# Designing a minibinder against the UPF0235 protein BWY60_00934

The target is BWY60_00934, a UPF0235 protein from unclassified Actinomycetota; the sequence here may represent a single domain.

Target sequence: MEVEKIKLSIRPGAAENSVEGFFGDRIKIRIKARPEKGKANKELIAFISEKTGIPKKDIEIISGKTSNLKEIRVIKNSSASICSMLIACCNVVPDGLVPDKSLKR

The site includes a helical stretch (Cys83, Ser84, Met85, Ile87, Ala88), strand residues Glu4, Gly21 and Phe22, and loops containing Gly24, Asp25, Ala80 and Ser81. It continues into the target's tail, from Cys90 to Arg105. The 94-residue binder faces this surface with its third, fourth and fifth helices.

Starting binder: PLEIFKKMLIEGVKNIEDKELAEEFKKEIKEAKTARELFRVLYKYLGEKGAKAAYFFYKLFKKDPKKYGEFVAEDLKSMIVLFAKEREEELKNQ

Predicted structure:
């Protein structure tokens, strides 16, 4: 079992859950829950679990539970980078650097 | 910044299990002269997800190499192994 710590910048109250890239060394995430105590945190854990396959019980907010600037701890069975898995979910397609789906051929 | 980023990538490529693949990948990284060329190589060997992840690491690195260089260098190592493996599985299933 390995542990990975990931710094996050959270924006609650969004229309959709999304990964938005980096904000400093933090992954910027928009969360589709009201910022009220516990709701955004529960949705965040669920979102990360969904995108990484890590069980919710293995994802813990270790800093910033009441702050937009959070740190999580992930317990994982491999050396795979959870940070990289999350940043790869970003919907932004860099102009000309990542092939367009229509140009797959 | 591009040449330093290429060196970081090559360090991660050394950890790929398939050494023939690793040597081909490393050669193409070295031959890329522009960011556009490099990210086409990254797409080829790491797939769409890997190329996107690398792009965000590159952008962060360029913003402040002194501040983020160590973070980026360490995360690229694991990123390359992860997405090179996924890309090989993806191609095997086509």
């Amino acid at each position: 079992m390995e542990v990975e710590k990931i710094k996050l910048s959270i924006r609650p109250g969004a229309a959709e859950n999304s990964v938005e890239g980096f904000f400093g060394d933090r992954i910027k995430i928009r969360i589709k829950a009201r910022p009220e105590k516990g709701k955004a945190n529960k949705e965040l854990i669920a979102f990360i679990s969904e995108k990484t396959g890590i069980p919710k019980k293995d994802i813990e907010i270790i800093s910033g539970k009441t702050s937009n600037l959070k740190e999580i701890r992930v317990i994982k069975n491999s050396s795979a980078s959870i940070c990289s898995m999350l940043i790869a979910c970003c919907n932004v397609v860099p102009d000309g650097l990542v092939p367009d789906k229509s140009l797959k051929r | 910044p591009l040449e330093i980023f290429k060196k970081m990538l090559i360090e991660g490529v050394k950890n790929i299990e398939d050494k023939e693949l690793a040597e081909e990948f490393k050669k193409e990284i070295k031959e890329a002269k522009t960011a556009r060329e490099l990210f086409r190589v990254l797409y080829k060997y790491l797939g769409e997800k890997g190329a996107k992840a690398a792009y965000f690491f590159y952008k962060l690195f360029k913003k402040d190499p002194k501040k983020y260089g160590e973070f980026v260098a360490e995360d690229l190592k694991s990123m390359i192994v992860l997405f090179a493996k996924e890309r090989e599985e993806e191609l095997k299933n086509q």

All structures and binding effects here are computed, not measured. Every mutation is in the binder, and each mutant is made from and compared with the parent, the best design so far.

## 1. Lys49Gly

The interaction between the target and the Lys49Gly mutant is predicted to suffer. Lys49, in helix 4, rests against the target's Ala88, whereas glycine only grazes it. Lysine's long hydrocarbon stem can cover a small nonpolar residue, so losing that cover may explain the decline. Glycine also tends to destabilize helices. The parent stays.

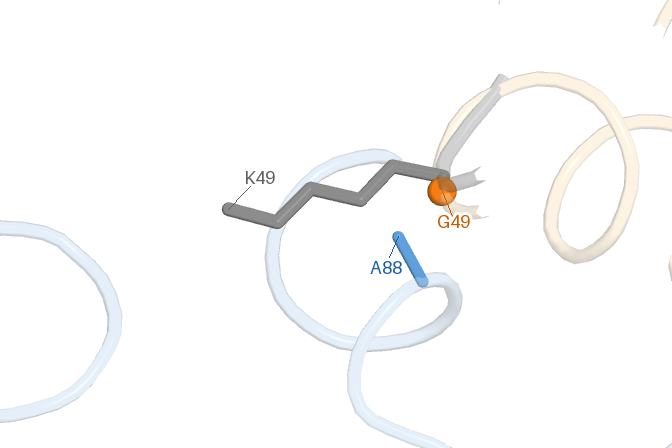
Lys49Gly near Ala88, with the old side chain in gray, the new one in orange and target residues in blue. The close-ups each come from a single predicted structure, whose polar contacts are dashed; the text counts only contacts that most of the models share.

## 2. Arg40Lys

Arg40Lys yields a binder expected to grip the target about as firmly as the parent does. Arg40, in helix 3, just brushes the target's Pro99; lysine lies against Leu103 instead. Elsewhere, binder Leu21 and Lys44 reach target Arg105, and binder Tyr43 reaches Lys101. The swap preserves positive charge, and these tail contacts apparently add little. Arginine is retained.

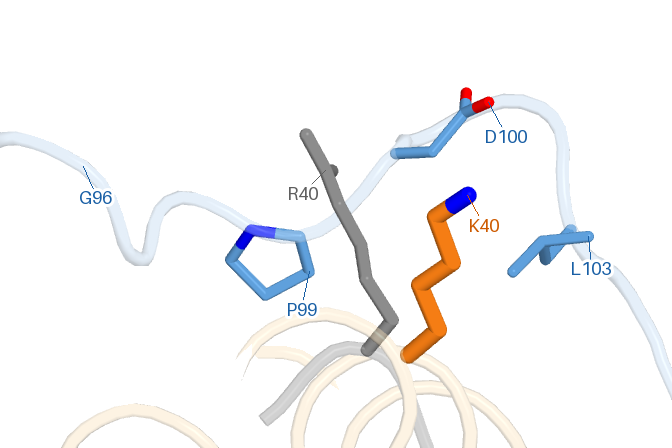
Arg40Lys with target Gly96, Pro99, Asp100 and Leu103.

## 3. Lys52Phe

With Lys52Phe, the modelled binder holds the target less firmly. Lys52, in helix 4, leans on the target's Ala88 and hydrogen-bonds to the backbone of Cys90. Phenylalanine gives these up for target Pro94 and Val98. Its ring cannot donate that hydrogen bond, and the new nonpolar contacts seem a poor substitute. The mutation is dropped.

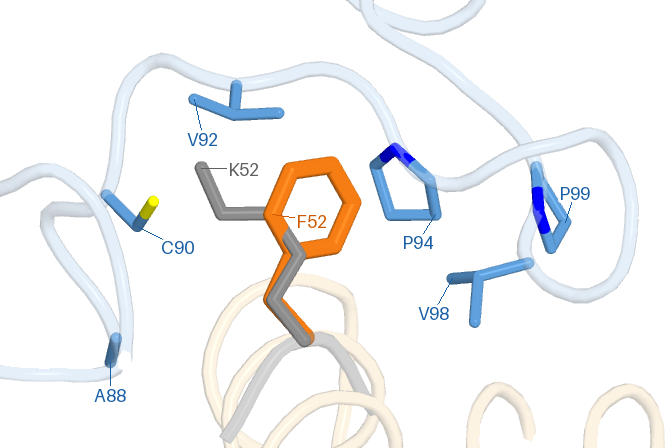
Lys52Phe among target Ala88, Cys90, Pro94 and Val98.

## 4. Ala51Pro

Consider Ala51Pro. Relative to the parent, predicted affinity is neither raised nor lowered. Ala51 skims the target's Val98, and proline skims both Leu97 and Val98. Binder Phe57 also picks up target Ile87, and Leu82 picks up Ala80. Proline often disrupts helices, but may be tolerated this near the start of helix 4. The parent is unchanged.

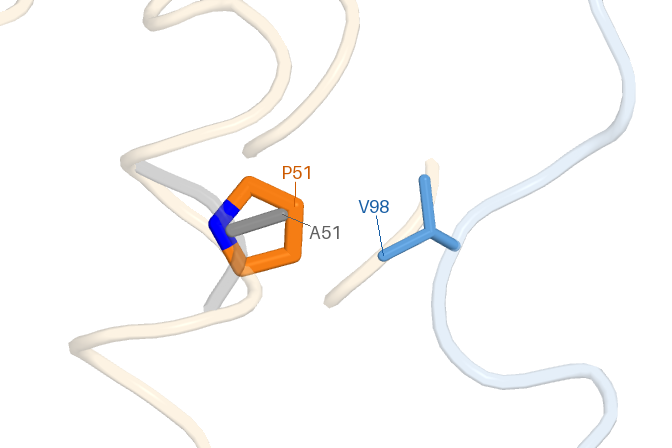
Ala51Pro beside target Val98.

## 5. Ser78Glu

Swap in Ser78Glu and the design ends up a weaker binder in the prediction. Ser78, in helix 5, sits against the target's Ser81. Glutamate keeps that contact and forms a salt bridge with target Lys76, but also brings its negative charge near target Glu4. Repulsion plausibly outweighs the salt bridge, so a new ion pair must be judged with its neighbors. Serine stays.

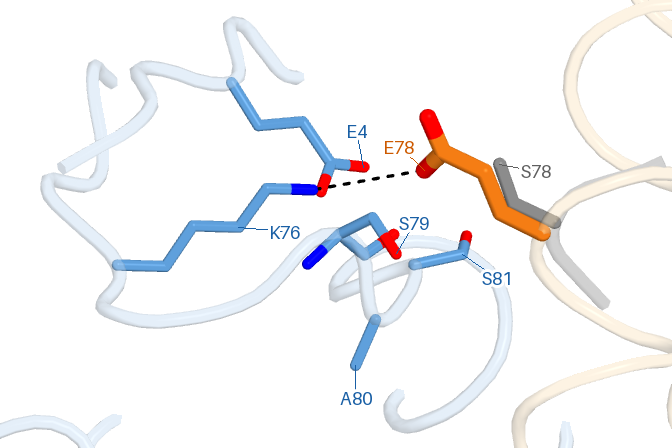
Ser78Glu with target Glu4, Lys76 and Ser81.

## 6. Lys49Glu

The computed interaction between the target and the Lys49Glu mutant suffers. Like glycine, glutamate makes only glancing contact with the target's Ala88, and a new contact between binder Lys52 and target Pro94 does not compensate. Glutamate is more comfortable in a helix than glycine, so the likelier shared cause is loss of lysine's reach or positive charge. Lys49 is kept.

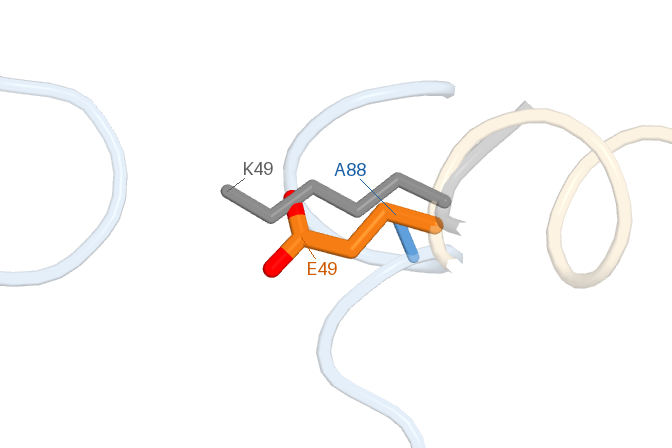
Lys49Glu near target Ala88.

## 7. Phe39Asn

Phe39Asn yields a binder predicted to grip about as firmly as the parent. Phe39, in helix 3, lies against the target's Leu97. Asparagine keeps that contact and adds a hydrogen bond to the Gly96 backbone. Binder Tyr43 replaces Tyr55 against Leu97, while Lys44 and Tyr45 reach target Arg105. The trade looks even, suggesting that an aromatic ring is optional here. The parent stands.

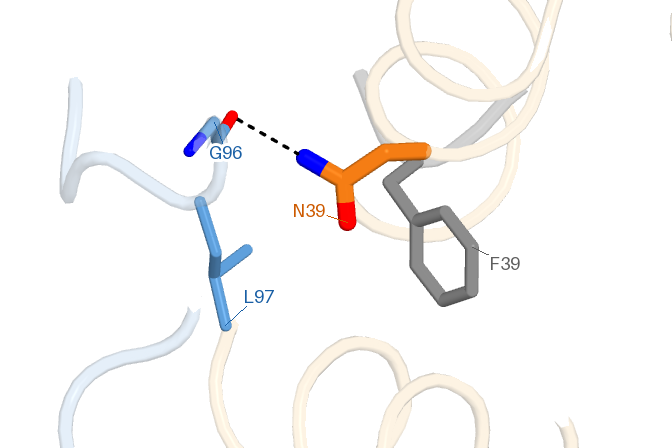
Phe39Asn beside target Gly96 and Leu97.

## 8. Tyr68Asn

With Tyr68Asn, the binder is expected to hold the target less firmly. Tyr68, in helix 5, covers the target's Gly24 and Asp25, while asparagine makes no lasting contact. Glycine leaves its backbone exposed, a good resting place for a flat ring, and asparagine is probably too short to get there. Tyrosine remains.

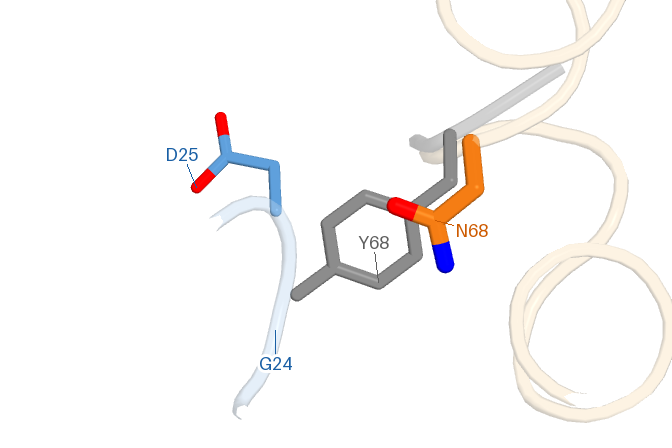
Tyr68Asn facing target Gly24 and Asp25.

## 9. Ala35Ser

Consider Ala35Ser. Computed affinity is essentially that of the parent. Ala35, in helix 3, has only a faint contact with the target's Leu97, and serine has no persistent one, so there is probably little to lose. Binder Lys44 gains target Lys104 and Arg105, and Tyr45 gains Arg105, again without apparent benefit. The mutation is not carried forward.

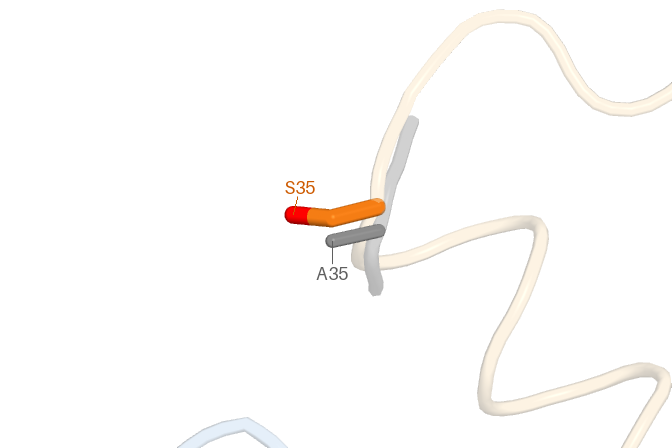
Ala35Ser, with no target residue close enough to be drawn.

## 10. Ala53Gln

Swap in Ala53Gln and the predicted result is a much weaker binder. Ala53, in helix 4, tucks its methyl group against the target's Ala88. With glutamine, the binder cannot be placed reliably on the target, leaving no contacts to interpret. A reasonable inference is that the helices approach too closely here for a longer, polar side chain. Alanine stays.

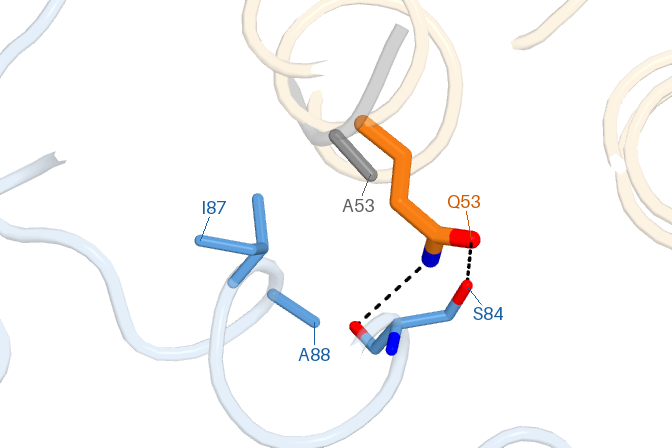
Ala53Gln with target Ser84, Ile87 and Ala88.

## 11. Phe57Val

The modelled interaction between the target and the Phe57Val mutant suffers badly. Phe57, in helix 4, spans the target's Phe22 and Cys83, but valine reaches only Phe22. Binder Leu60 also loses target Gly24, while Leu21, Lys44 and Tyr45 gain Arg105. The smaller side chain probably leaves a gap in the hydrophobic center that tail contacts cannot repay. The parent is kept.

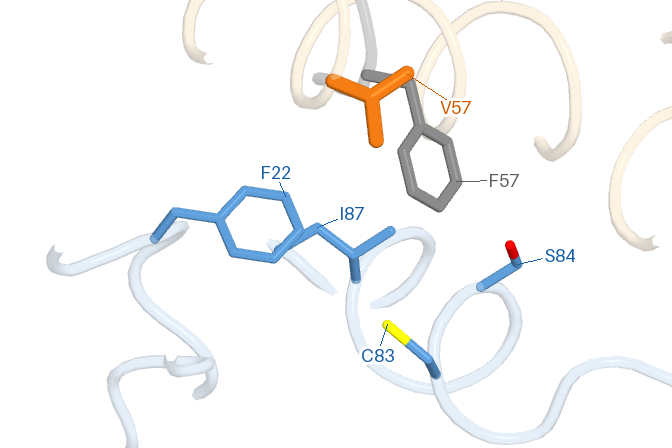
Phe57Val among target Phe22, Cys83, Ser84 and Ile87.

## 12. Asp75Asn

Asp75Asn yields a binder predicted to grip the target more firmly than the parent. Asp75, in helix 5, holds a negative charge near the target's Glu4. Asparagine, similar in shape but neutral, removes that pairing and settles against target Cys83; binder Phe57 also gains Ile87. Relief of repulsion is the likely explanation, mirroring Ser78Glu. This mutant becomes the parent.

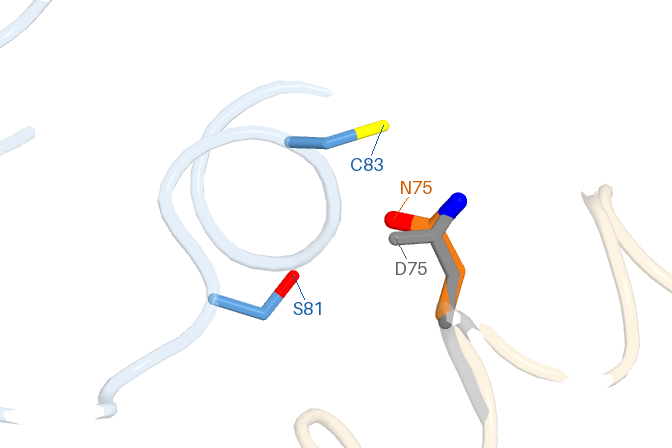
Asp75Asn beside target Ser81 and Cys83.

## 13. Ala53Glu

With Ala53Glu, the binder's predicted hold is far weaker than the new parent's. Glutamate replaces the methyl group that fits against the target's Ala88, and again no trustworthy bound arrangement emerges. Neutral glutamine also fares very poorly, so crowding or burial of a polar group is a better explanation than charge alone. Ala53 is retained.

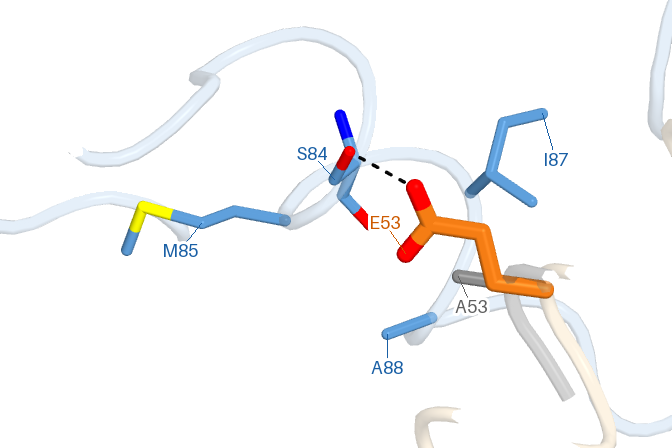
Ala53Glu with target Ser84, Met85, Ile87 and Ala88.

## 14. Glu48Gln

Consider Glu48Gln. Expected affinity is neither raised nor lowered. At this helix 4 position, neither glutamate nor glutamine keeps in contact with the target. Compare Asp75Asn: neutralizing an acid seems to pay when it faces a like charge, and no such partner is evident here. The parent carries on unchanged.

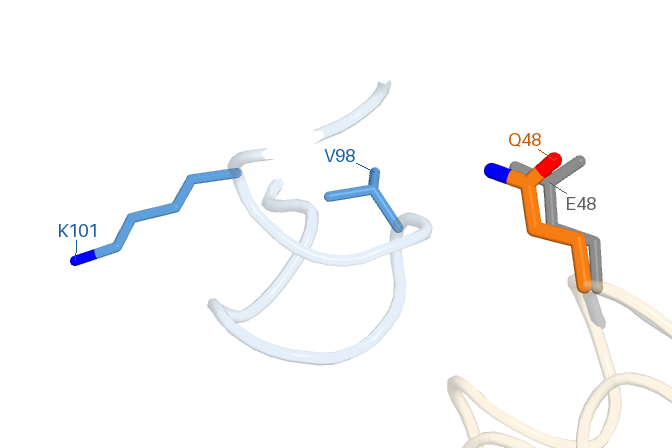
Glu48Gln with target Val98 and Lys101.

## 15. Leu60Ala

Swap in Leu60Ala and the mutant is predicted to bind much like the parent. Leu60, in helix 4, touches the target's Phe22 and Gly24; alanine keeps only Phe22. Binder Lys52 gains target Val93, while binder Phe57, Ser78 and Leu82 lose Ser84, Ser81 and Met85, respectively. The contacts do not explain why these losses cost so little. Leucine stays.

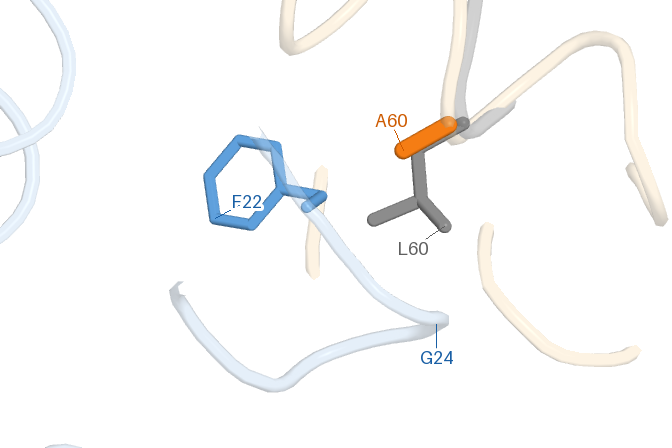
Leu60Ala beside target Phe22 and Gly24.

## 16. Leu82Met

The interaction between the target and the Leu82Met mutant is computed to benefit. Leu82, in helix 5, meets the target's Met85, while methionine extends across Ala80 and Ser81 as well. Its longer, unbranched chain probably follows this surface better. Binder Phe57 loses target Ile87, suggesting that this contact is dispensable. Leu82Met joins Asp75Asn in the new parent.

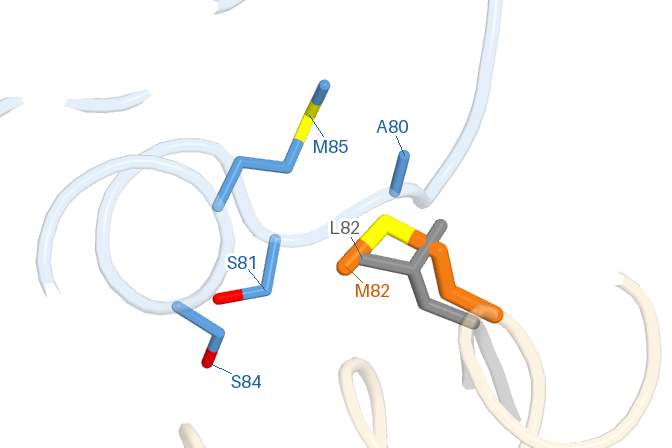
Leu82Met with target Ala80, Ser81, Ser84 and Met85.

## 17. Tyr68Thr

Tyr68Thr yields a binder expected to grip less firmly than the parent. Threonine, like asparagine, fails to maintain the contact that tyrosine makes with the target's Gly24 and Asp25. It retains a hydroxyl group, but apparently that cannot replace the ring's reach and breadth. The mutation is dropped.

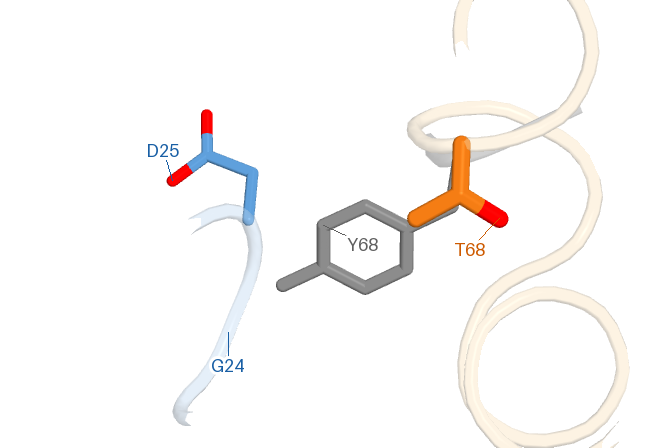
Tyr68Thr facing target Gly24 and Asp25.

## The resulting design

The best design overall is Asp75Asn + Leu82Met. Its interface is modelled with confidence, and its predicted binding is far better than that of the starting design.

Final binder: PLEIFKKMLIEGVKNIEDKELAEEFKKEIKEAKTARELFRVLYKYLGEKGAKAAYFFYKLFKKDPKKYGEFVAENLKSMIVMFAKEREEELKNQ

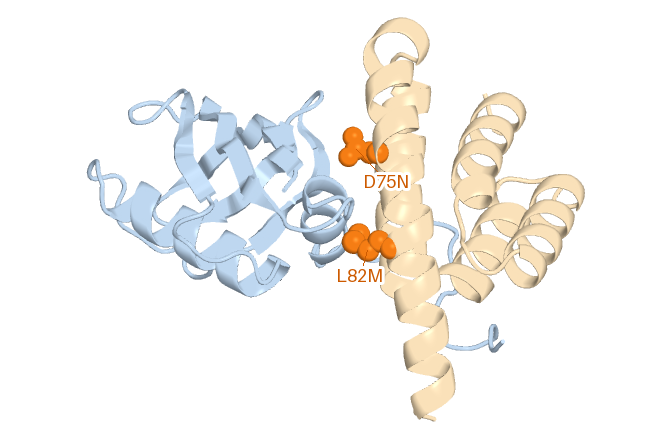
The whole final complex, with the target in pale blue, the binder in pale orange and side chains that differ from the start as orange spheres.

## What this target wants from a binder

The predictions favor a hydrophobic center around the target's Phe22 and its Cys83–Ala88 helix. Binder Phe57 needs its bulk to span Phe22 and Cys83, and position 53 is best left as alanine facing Ala88. Binder Phe56, Phe71, Met79 and Phe83 also line this region, although their contributions are untested.

Around that center, the predictions favor reach: Tyr68 over target Gly24 and Asp25, and flexible Met82 across Ala80, Ser81 and Met85. Lys52 supplies a hydrogen bond to the target's Cys90 backbone. Lysine is also preferred at binder position 49, even though its Ala88 contact is not evident in the final model. Near target Glu4, neutral side chains such as Asn75 and Ser78 do best.

The substitutions tried at binder positions 35, 39, 40, 48, 51 and 60 make little predicted difference, and extra contacts with target Arg105 show no benefit of their own. The things to avoid are acids near target Glu4, long polar side chains at binder position 53, small replacements for Phe57 or Tyr68, and loss of either Lys49 or Lys52.